Student: What is the target, and where does the binder sit on it?

Tutor: It is eL18, a protein of the large ribosomal subunit. The site combines a small hydrophobic patch with serines, exposed loop backbone and several positively charged side chains.

Student: The target sequence is: MRKTGPTNPVLRAEIRELRKQKAKIWKRIAKDLQKSTRNRRAVNLSRVNRHAKAGETIVVPGKVLSAGTLDKKITIAAWQFSKAAEEKIKAAGGKAITLKQLLEKNPKGTKVRLIG

The starting design, a 94-residue minibinder, is: HFSDRDLILMILELIDVYGDDPRMIMKQVVEDLAYDQGLKEGFETLFRVVKNQASDEDFERIVRIFVQIYRDMADELPEDLKEELKKFVEEAAQ

Folding the sequences together gives this model.
């Protein structure tokens, strides 16, 4: 049987919810999450810090990893975070939130930037 | 610039994401290290830190993935990086 996309039922349900949204950003995030585990994005905090500005809301369609310095207050939404990444985000005054939480707070996806 | 702890966690966290996919792990390590430094110097530092500071358990995990990287893709790597990887793998086999 040919598998299409991820097998994790929680992730599959989240992808379905995102695909239902009208705003293009949610559909783009769903498309990126639909990739197999081998192609799913893993983004270190060094990359987030390099590209993001303080006060921004960033979306990573995948997992946020801990390597590097985060010296900016940033809200980051992602599928998953490593424990060390969550700790660094909080220590910098930012927030690590789920994609579901971001969708609930900002369904139109305005002023949200995708990194990944 | 990565701290010594960052270098060890970089590899371990990538193993957690990509499992035993040496090509994806190597691709991500190269992308992360190339930003601020030459690849040779970055891998020299990474390998030294892993050898000197990783726990025995973490060292074994990291060595295993770099052995796989060497076996699967050494001929695809720049010569100076291939030599650094070869040294690390050979020393770890002792």
């Amino acid at each position: 049987m040919r598998k299409t996309g991820p097998t994790n039922p929680v992730l599959r349900a989240e992808i379905r919810e995102l695909r239902k949204q009208k705003a293009k950003i949610w559909k783009r995030i769903a498309k990126d999450l639909q990739k197999s585990t081998r192609n799913r994005r893993a983004v270190n905090l060094s990359r987030v810090n390099r590209h993001a500005k303080a006060g921004e809301t960033i979306v990573v369609p995948g997992k946020v990893l801990s390597a590097g310095t985060l010296d900016k207050k940033i809200t980051i939404a992602a599928w998953q975070f490593s424990k060390a990444a969550e700790e660094k985000i909080k220590a910098a005054g930012g927030k690590a939130i789920t994609l579901k939480q971001l969708l609930e707070k900002n369904p139109k996806g305005t002023k949200v930037r995708l990194i990944g | 610039h990565f701290s010594d702890r960052d270098l060890i966690l970089m590899i371990l966290e990538l193993i957690d994401v990509y499992g035993d996919d040496p090509r994806m792990i190597m691709k991500q390590v190269v992308e992360d290290l190339a930003y601020d430094q030459g690849l040779k110097e970055g891998f020299e530092t990474l390998f030294r830190v892993v050898k000197n500071q990783a726990s025995d358990e973490d060292f074994e995990r990291i060595v295993r993935i770099f052995v796989q990287i060497y076996r699967d893709m050494a001929d695809e790597l720049p010569e100076d990086l291939k030599e650094e990887l070869k040294k690390f793998v050979e020393e770890a086999a002792q």

How do they meet?

Tutor: The binder's first helix lies along the target loop from Leu65 to Gly68, while its second helix faces target Asn44, Arg47 and Arg50. All structures and effects on binding here are inferred by computation, not observed. Each trial is compared with the incumbent, the best design so far.

Student: The first trial is Glu13Leu + Tyr35Val. Binder Glu13 touches target Leu65 and hydrogen-bonds to Ser66 and Ser82, while binder Tyr35 rests against target Arg50. What happens?

Tutor: Predicted affinity falls sharply, and the binder cannot be placed reliably. Lost hydrogen bonds may be responsible, but this pair alone cannot separate the two replacements.

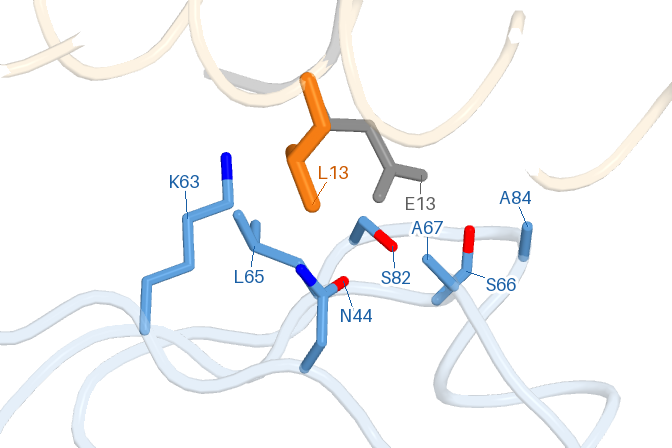
Glu13Leu overlaid on the earlier pose near target Leu65, Ser66 and Ser82, with the old side chain gray, the new one orange and target residues blue. Each close-up shows one of several predicted models, with close polar atoms joined by dashes; the discussion ignores those that don't recur across predictions.

Student: What about Glu13Leu alone, changing only the partner of those serines?

Tutor: It also ranks far lower, with no dependable binding arrangement, so this replacement is enough to do the damage. Glutamate bonds to both serine hydroxyls and the Ser66 backbone. Leucine cannot, and probably leaves those groups unsatisfied.

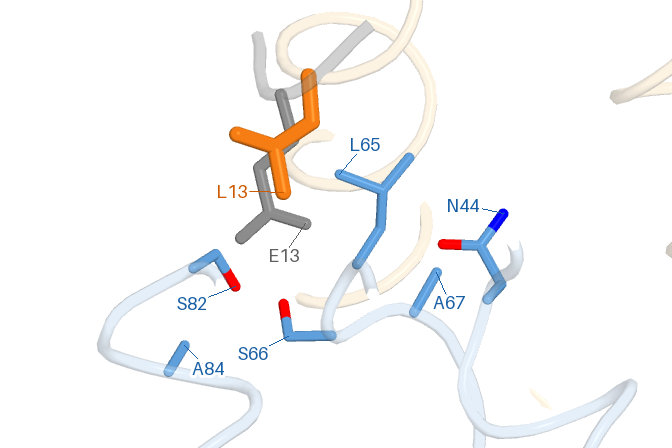
Glu13Leu beside target Leu65, Ser66 and Ser82.

Student: In the first helix, binder Met10 touches target Ala67, and Val17 touches target Leu65. How does Met10Asn + Val17Met fare?

Tutor: The modelled interaction gets weaker. Asn10 keeps the Ala67 contact and adds a hydrogen bond to target Asn44, while Met17 leaves Leu65 for target Ala42 and Lys63. Poorer hydrophobic packing may outweigh the new bond, though either replacement could be responsible.

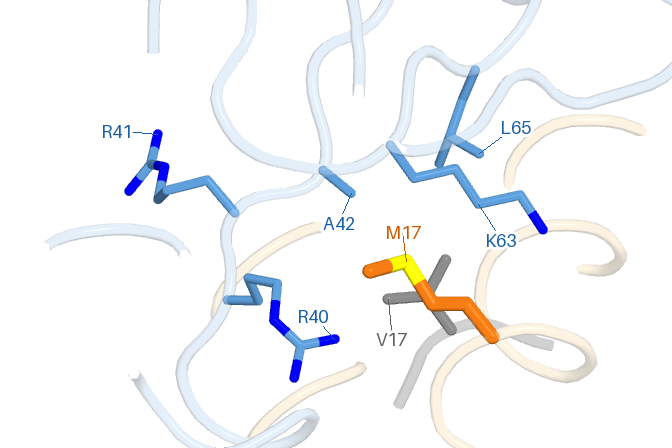
Val17Met with target Ala42, Lys63 and Leu65.

Student: Glu31, on the binder's second helix, forms a salt bridge with target Arg47. What does Glu31Tyr do?

Tutor: It is predicted to be neutral and is not kept. Tyrosine lies against Arg47, so ring packing may roughly repay the lost charge pairing.

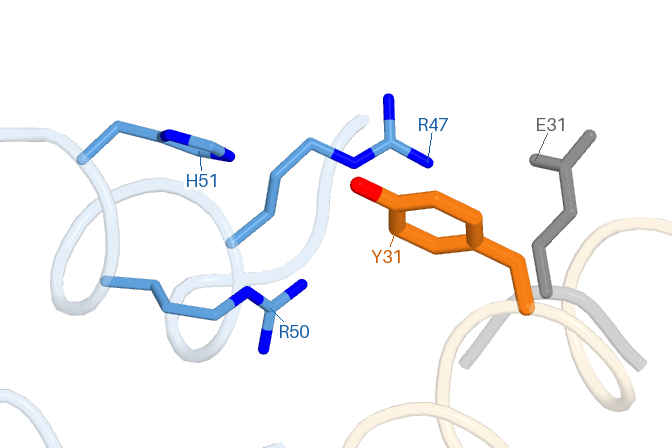
Glu31Tyr near target Arg47, Arg50 and His51.

Student: And Glu13Gly, back at the binder position that bonds to target Ser66 and Ser82?

Tutor: That design is much less likely to bind, by the model, and has no trustworthy placement. Glycine offers the serines no side chain and may also loosen the helix.

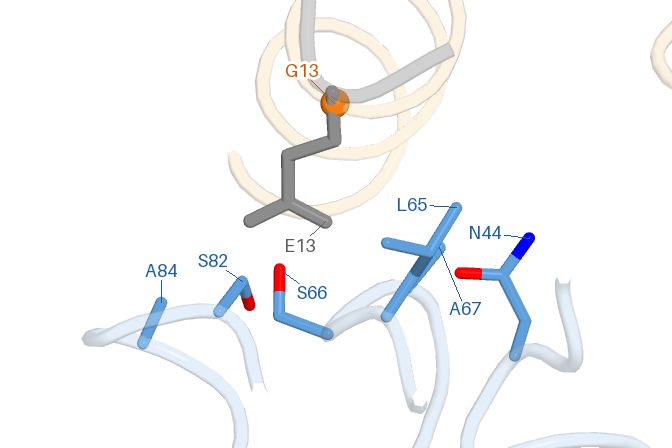
Glu13Gly overlaid on the earlier pose, with target Leu65, Ser66 and Ser82.

Student: Glu13Gln presents those serines with an amide of similar size. How does it compare?

Tutor: It is predicted to be strongly deleterious, again leaving the complex uncertain. Glutamine loses the charge and swaps an accepting oxygen for a donor group. With leucine and glycine, this suggests that the site needs the carboxylate itself, to receive several hydrogen bonds at once.

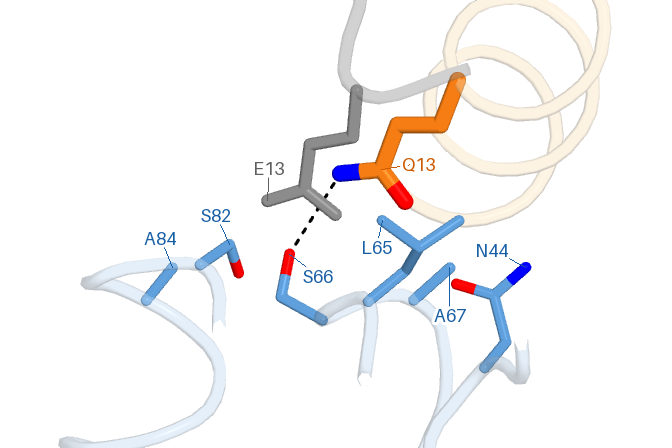
Glu13Gln facing target Ser66 and Ser82.

Student: Asp6, early in the binder's first helix, touches target Ala67, bonds to the Gly68 backbone and forms a salt bridge with Lys88. What follows from Asp6Glu?

Tutor: Predicted affinity falls steeply, and no reliable arrangement emerges. The charge is unchanged, so reach is the likely issue: an extra methylene could carry the carboxylate past the spot where it meets both backbone and lysine.

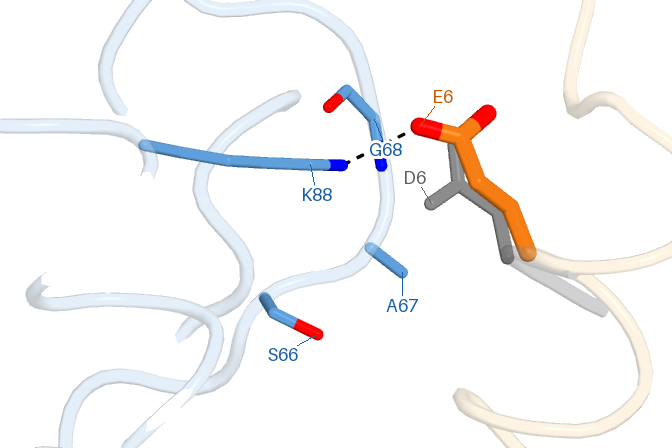
Asp6Glu with target Ala67, Gly68 and Lys88.

Student: Phe2, in the binder's opening loop, lies against target Ser46, Ala67 and Gly68. What about Phe2Leu?

Tutor: It ranks lower. Leucine retains only the Ala67 contact, which suggests that the broad ring covers this surface better than a smaller, branched side chain.

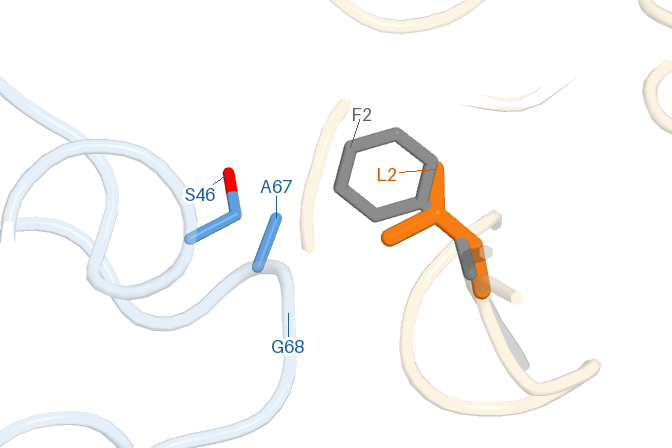
Phe2Leu beside target Ser46, Ala67 and Gly68.

Student: Next is Tyr18Phe + Met24Phe. Binder Tyr18 touches target Ala42 and bonds to the Arg40 backbone, while binder Met24 only grazes target Arg38.

Tutor: The pair is predicted to be deleterious. Phe18 keeps the Ala42 contact but lacks the hydroxyl for the backbone bond. Phe24 settles against target Arg38 and Asn39, and binder Asp21 loses its salt bridge to Arg38. The polar losses plausibly outweigh the added packing, but neither replacement is isolated.

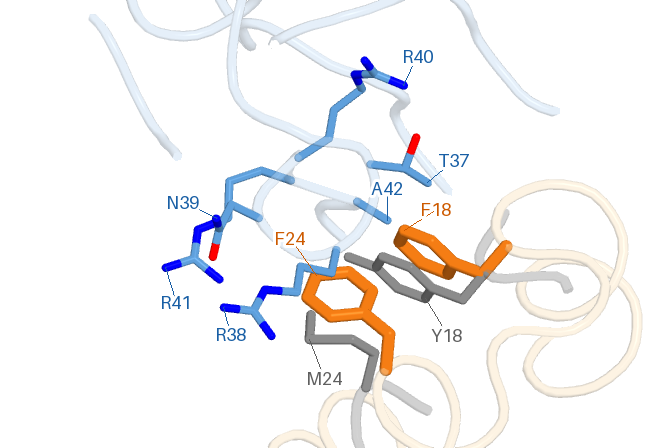
Tyr18Phe + Met24Phe near target Arg38, Asn39, Arg40 and Ala42.

Student: Leu14, in the binder's first helix, sits against target Leu65. How does Leu14Gln do?

Tutor: The modelled interaction weakens. Glutamine only brushes target Ala42, Asn44 and Leu65, and the bridge from binder Asp21 to target Arg38 disappears. A polar amide is probably a poor cover for the hydrophobic patch.

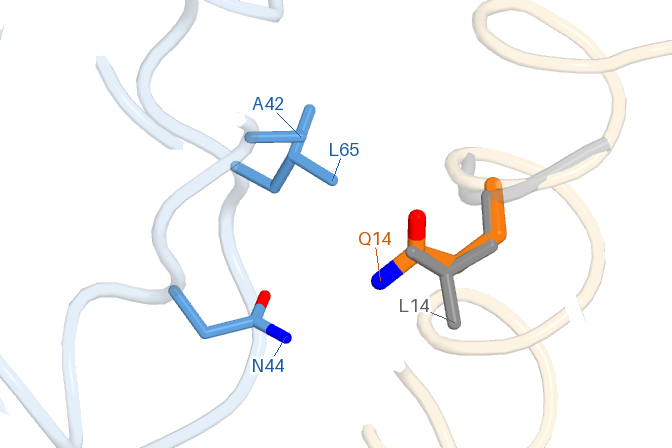
Leu14Gln with target Ala42, Asn44 and Leu65.

Student: One turn along, binder Val17 touches the same leucine. What about Val17Asn?

Tutor: It ranks far lower, and its position on the target is unresolved. Target Leu65 seems to need nonpolar neighbours, which asparagine cannot supply. The starting design remains the incumbent.

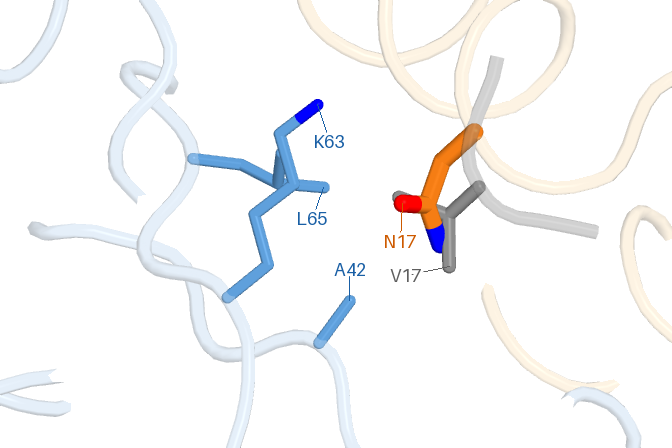
Val17Asn near target Ala42, Lys63 and Leu65.

Student: In the binder's second helix, Gln28 makes only glancing contact with target Ala42 and Arg47. Thr45, in its third, has no lasting target contact. What does Gln28Ile + Thr45Glu give?

Tutor: Predicted affinity rises, and both replacements enter the new incumbent. Ile28 nestles against target Arg41 and Ala42, while Glu45 stays off the interface. Elsewhere, binder Tyr18 gains a bond to the target's Ala42 backbone, Met24 meets target Asn39, and Glu31 forms a salt bridge with target Arg41. Isoleucine may seat the helix more snugly on this loop, but a contribution from Glu45 cannot be excluded.

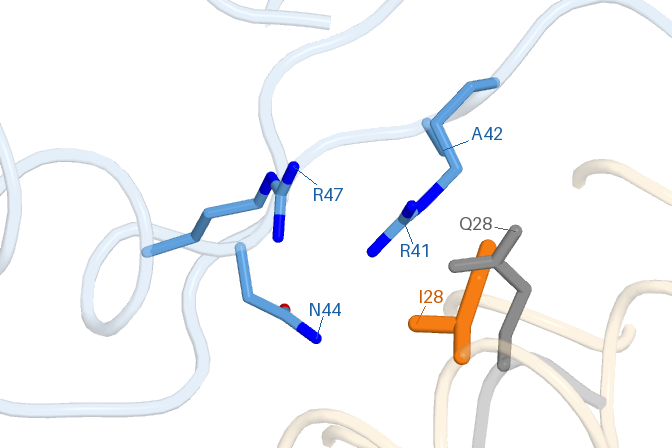
Gln28Ile among target Arg41, Ala42, Asn44 and Arg47.

Student: On that incumbent comes Leu14Ile + Asp21Leu. Binder Leu14 touches target Leu65, and Asp21, in a binder loop, lies against target Arg38 and pairs with its charge.

Tutor: The modelled interaction gets much weaker, with no credible placement to inspect. Leucine cannot form the salt bridge, and isoleucine branches nearer the backbone, which may spoil the fit to Leu65. Either or both could matter.

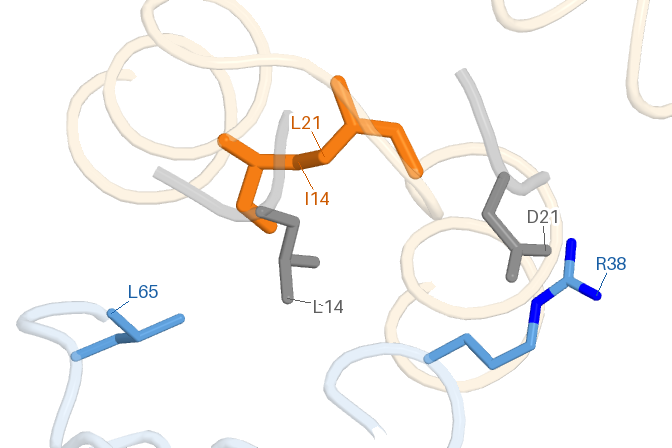
Leu14Ile + Asp21Leu overlaid on the earlier pose, with target Arg38 and Leu65.

Student: What about Met10Leu, where the binder's methionine touches target Ala67?

Tutor: It is predicted to be beneficial and is carried forward. Leucine touches the same alanine, while binder Phe2 loses its contact there, so the contacts do not explain the gain. Perhaps the less flexible leucine costs less to hold in place.

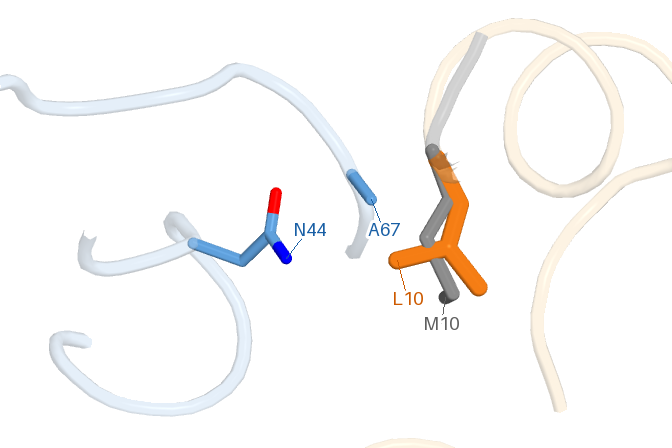
Met10Leu beside target Asn44 and Ala67.

Student: Asp36, in the binder's second helix, has no persistent partner on the target. How does Asp36Glu fare?

Tutor: The design is more likely to bind, by the model, and becomes the incumbent. Glu36 touches target Ser46 and hydrogen-bonds to it, and binder Phe2 regains target Ala67. The extra methylene apparently closes a gap here, whereas at position 6 aspartate already reaches its partners.

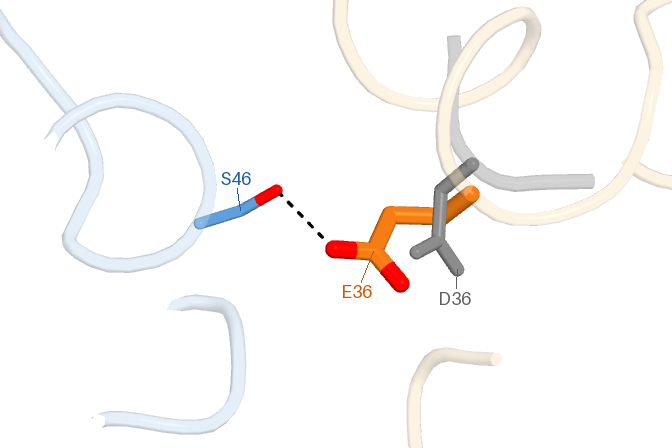
Asp36Glu with target Ser46.

Student: Binder Tyr35, next door, rests against target Arg50. What does Tyr35Trp change?

Tutor: Predicted affinity stays about level, so the incumbent keeps tyrosine. Tryptophan also lies against Arg50, and presumably either ring gives the arginine an adequate flat surface.

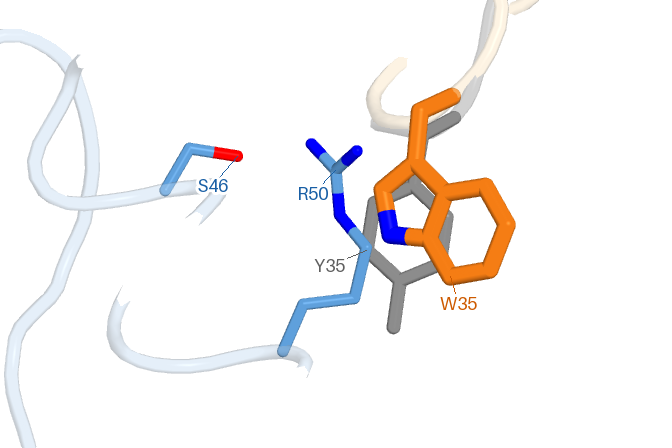
Tyr35Trp near target Ser46 and Arg50.

Student: And Tyr35Arg, at that same contact with target Arg50?

Tutor: It ranks lower. Arg35 still touches Arg50, but brings positive charges together, and repulsion is a likely cost. Binder Glu36 also loses its bond to target Ser46, and Met24 its contact with target Asn39.

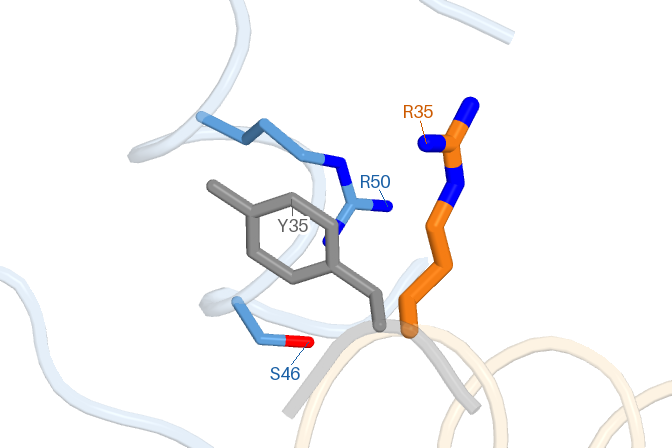
Tyr35Arg beside target Ser46 and Arg50.

Student: What if Tyr35Ile exchanges the ring against target Arg50 for a branched hydrocarbon?

Tutor: Predicted affinity falls. Isoleucine keeps the Arg50 contact, while binder Glu36 trades its hydrogen bond to target Ser46 for a salt bridge with Arg50. Hydrophobic contact alone seems insufficient. An aromatic face may suit the arginine's charge better and help keep Glu36 directed toward the serine.

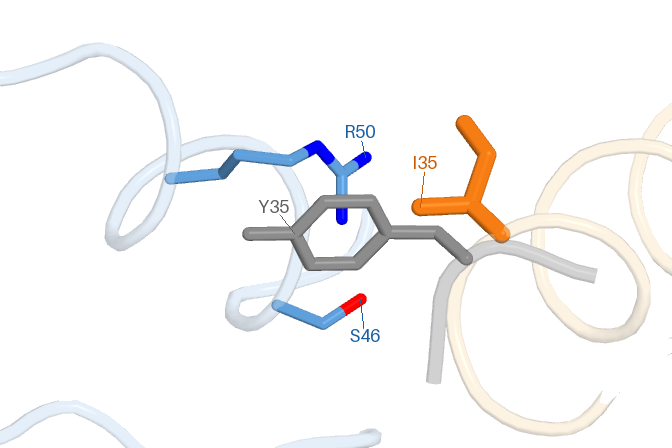
Tyr35Ile with target Ser46 and Arg50.

Student: Which design is best overall?

Tutor: The one carrying Met10Leu + Gln28Ile + Asp36Glu + Thr45Glu. It ranks far higher than the start, and its interface is predicted with confidence.

Its sequence is: HFSDRDLILLILELIDVYGDDPRMIMKIVVEDLAYEQGLKEGFEELFRVVKNQASDEDFERIVRIFVQIYRDMADELPEDLKEELKKFVEEAAQ

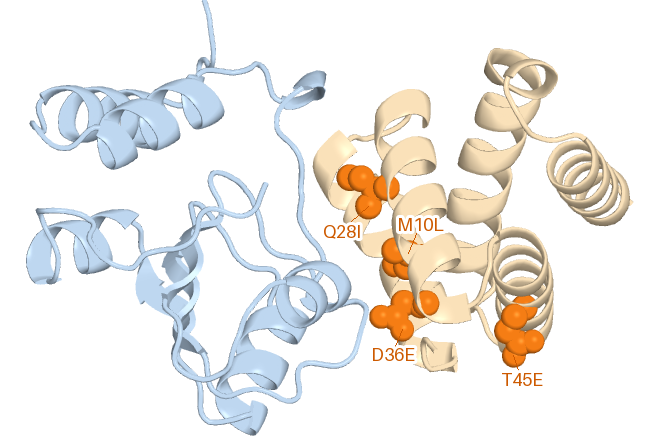
The whole final complex, with the target pale blue, the binder pale orange and the side chains that differ from the start as orange spheres.

Student: So what does this target want from a binder?

Tutor: The predictions favor two precisely placed carboxylates on the binder's first helix: Asp6 for target Gly68 and Lys88, and Glu13 for target Ser66 and Ser82. Around them they favor nonpolar cover, with binder Phe2 and Leu10 over target Ala67, and Leu14 and Val17 over target Leu65. Binder Tyr18 and Asp21 add backbone hydrogen bonds and a salt bridge to target Arg38, although neither is replaced on its own.

On the binder's second helix, they favor an aromatic ring at 35 against target Arg50 and a glutamate at 36 that reaches target Ser46. Ile28 against target Arg41 and Ala42 looks useful, though it arrives together with Glu45. Binder Asp32 bonds to target Asn44 and pairs with Arg50 in the best design, but is never varied. Position 31 tolerates tyrosine, at least in the starting design.

The predictions argue against removing the carboxylate at 13, lengthening the one at 6, shrinking the ring at 2 to leucine, putting polar amides against target Leu65, or trading the ring at 35 for a positive or aliphatic side chain.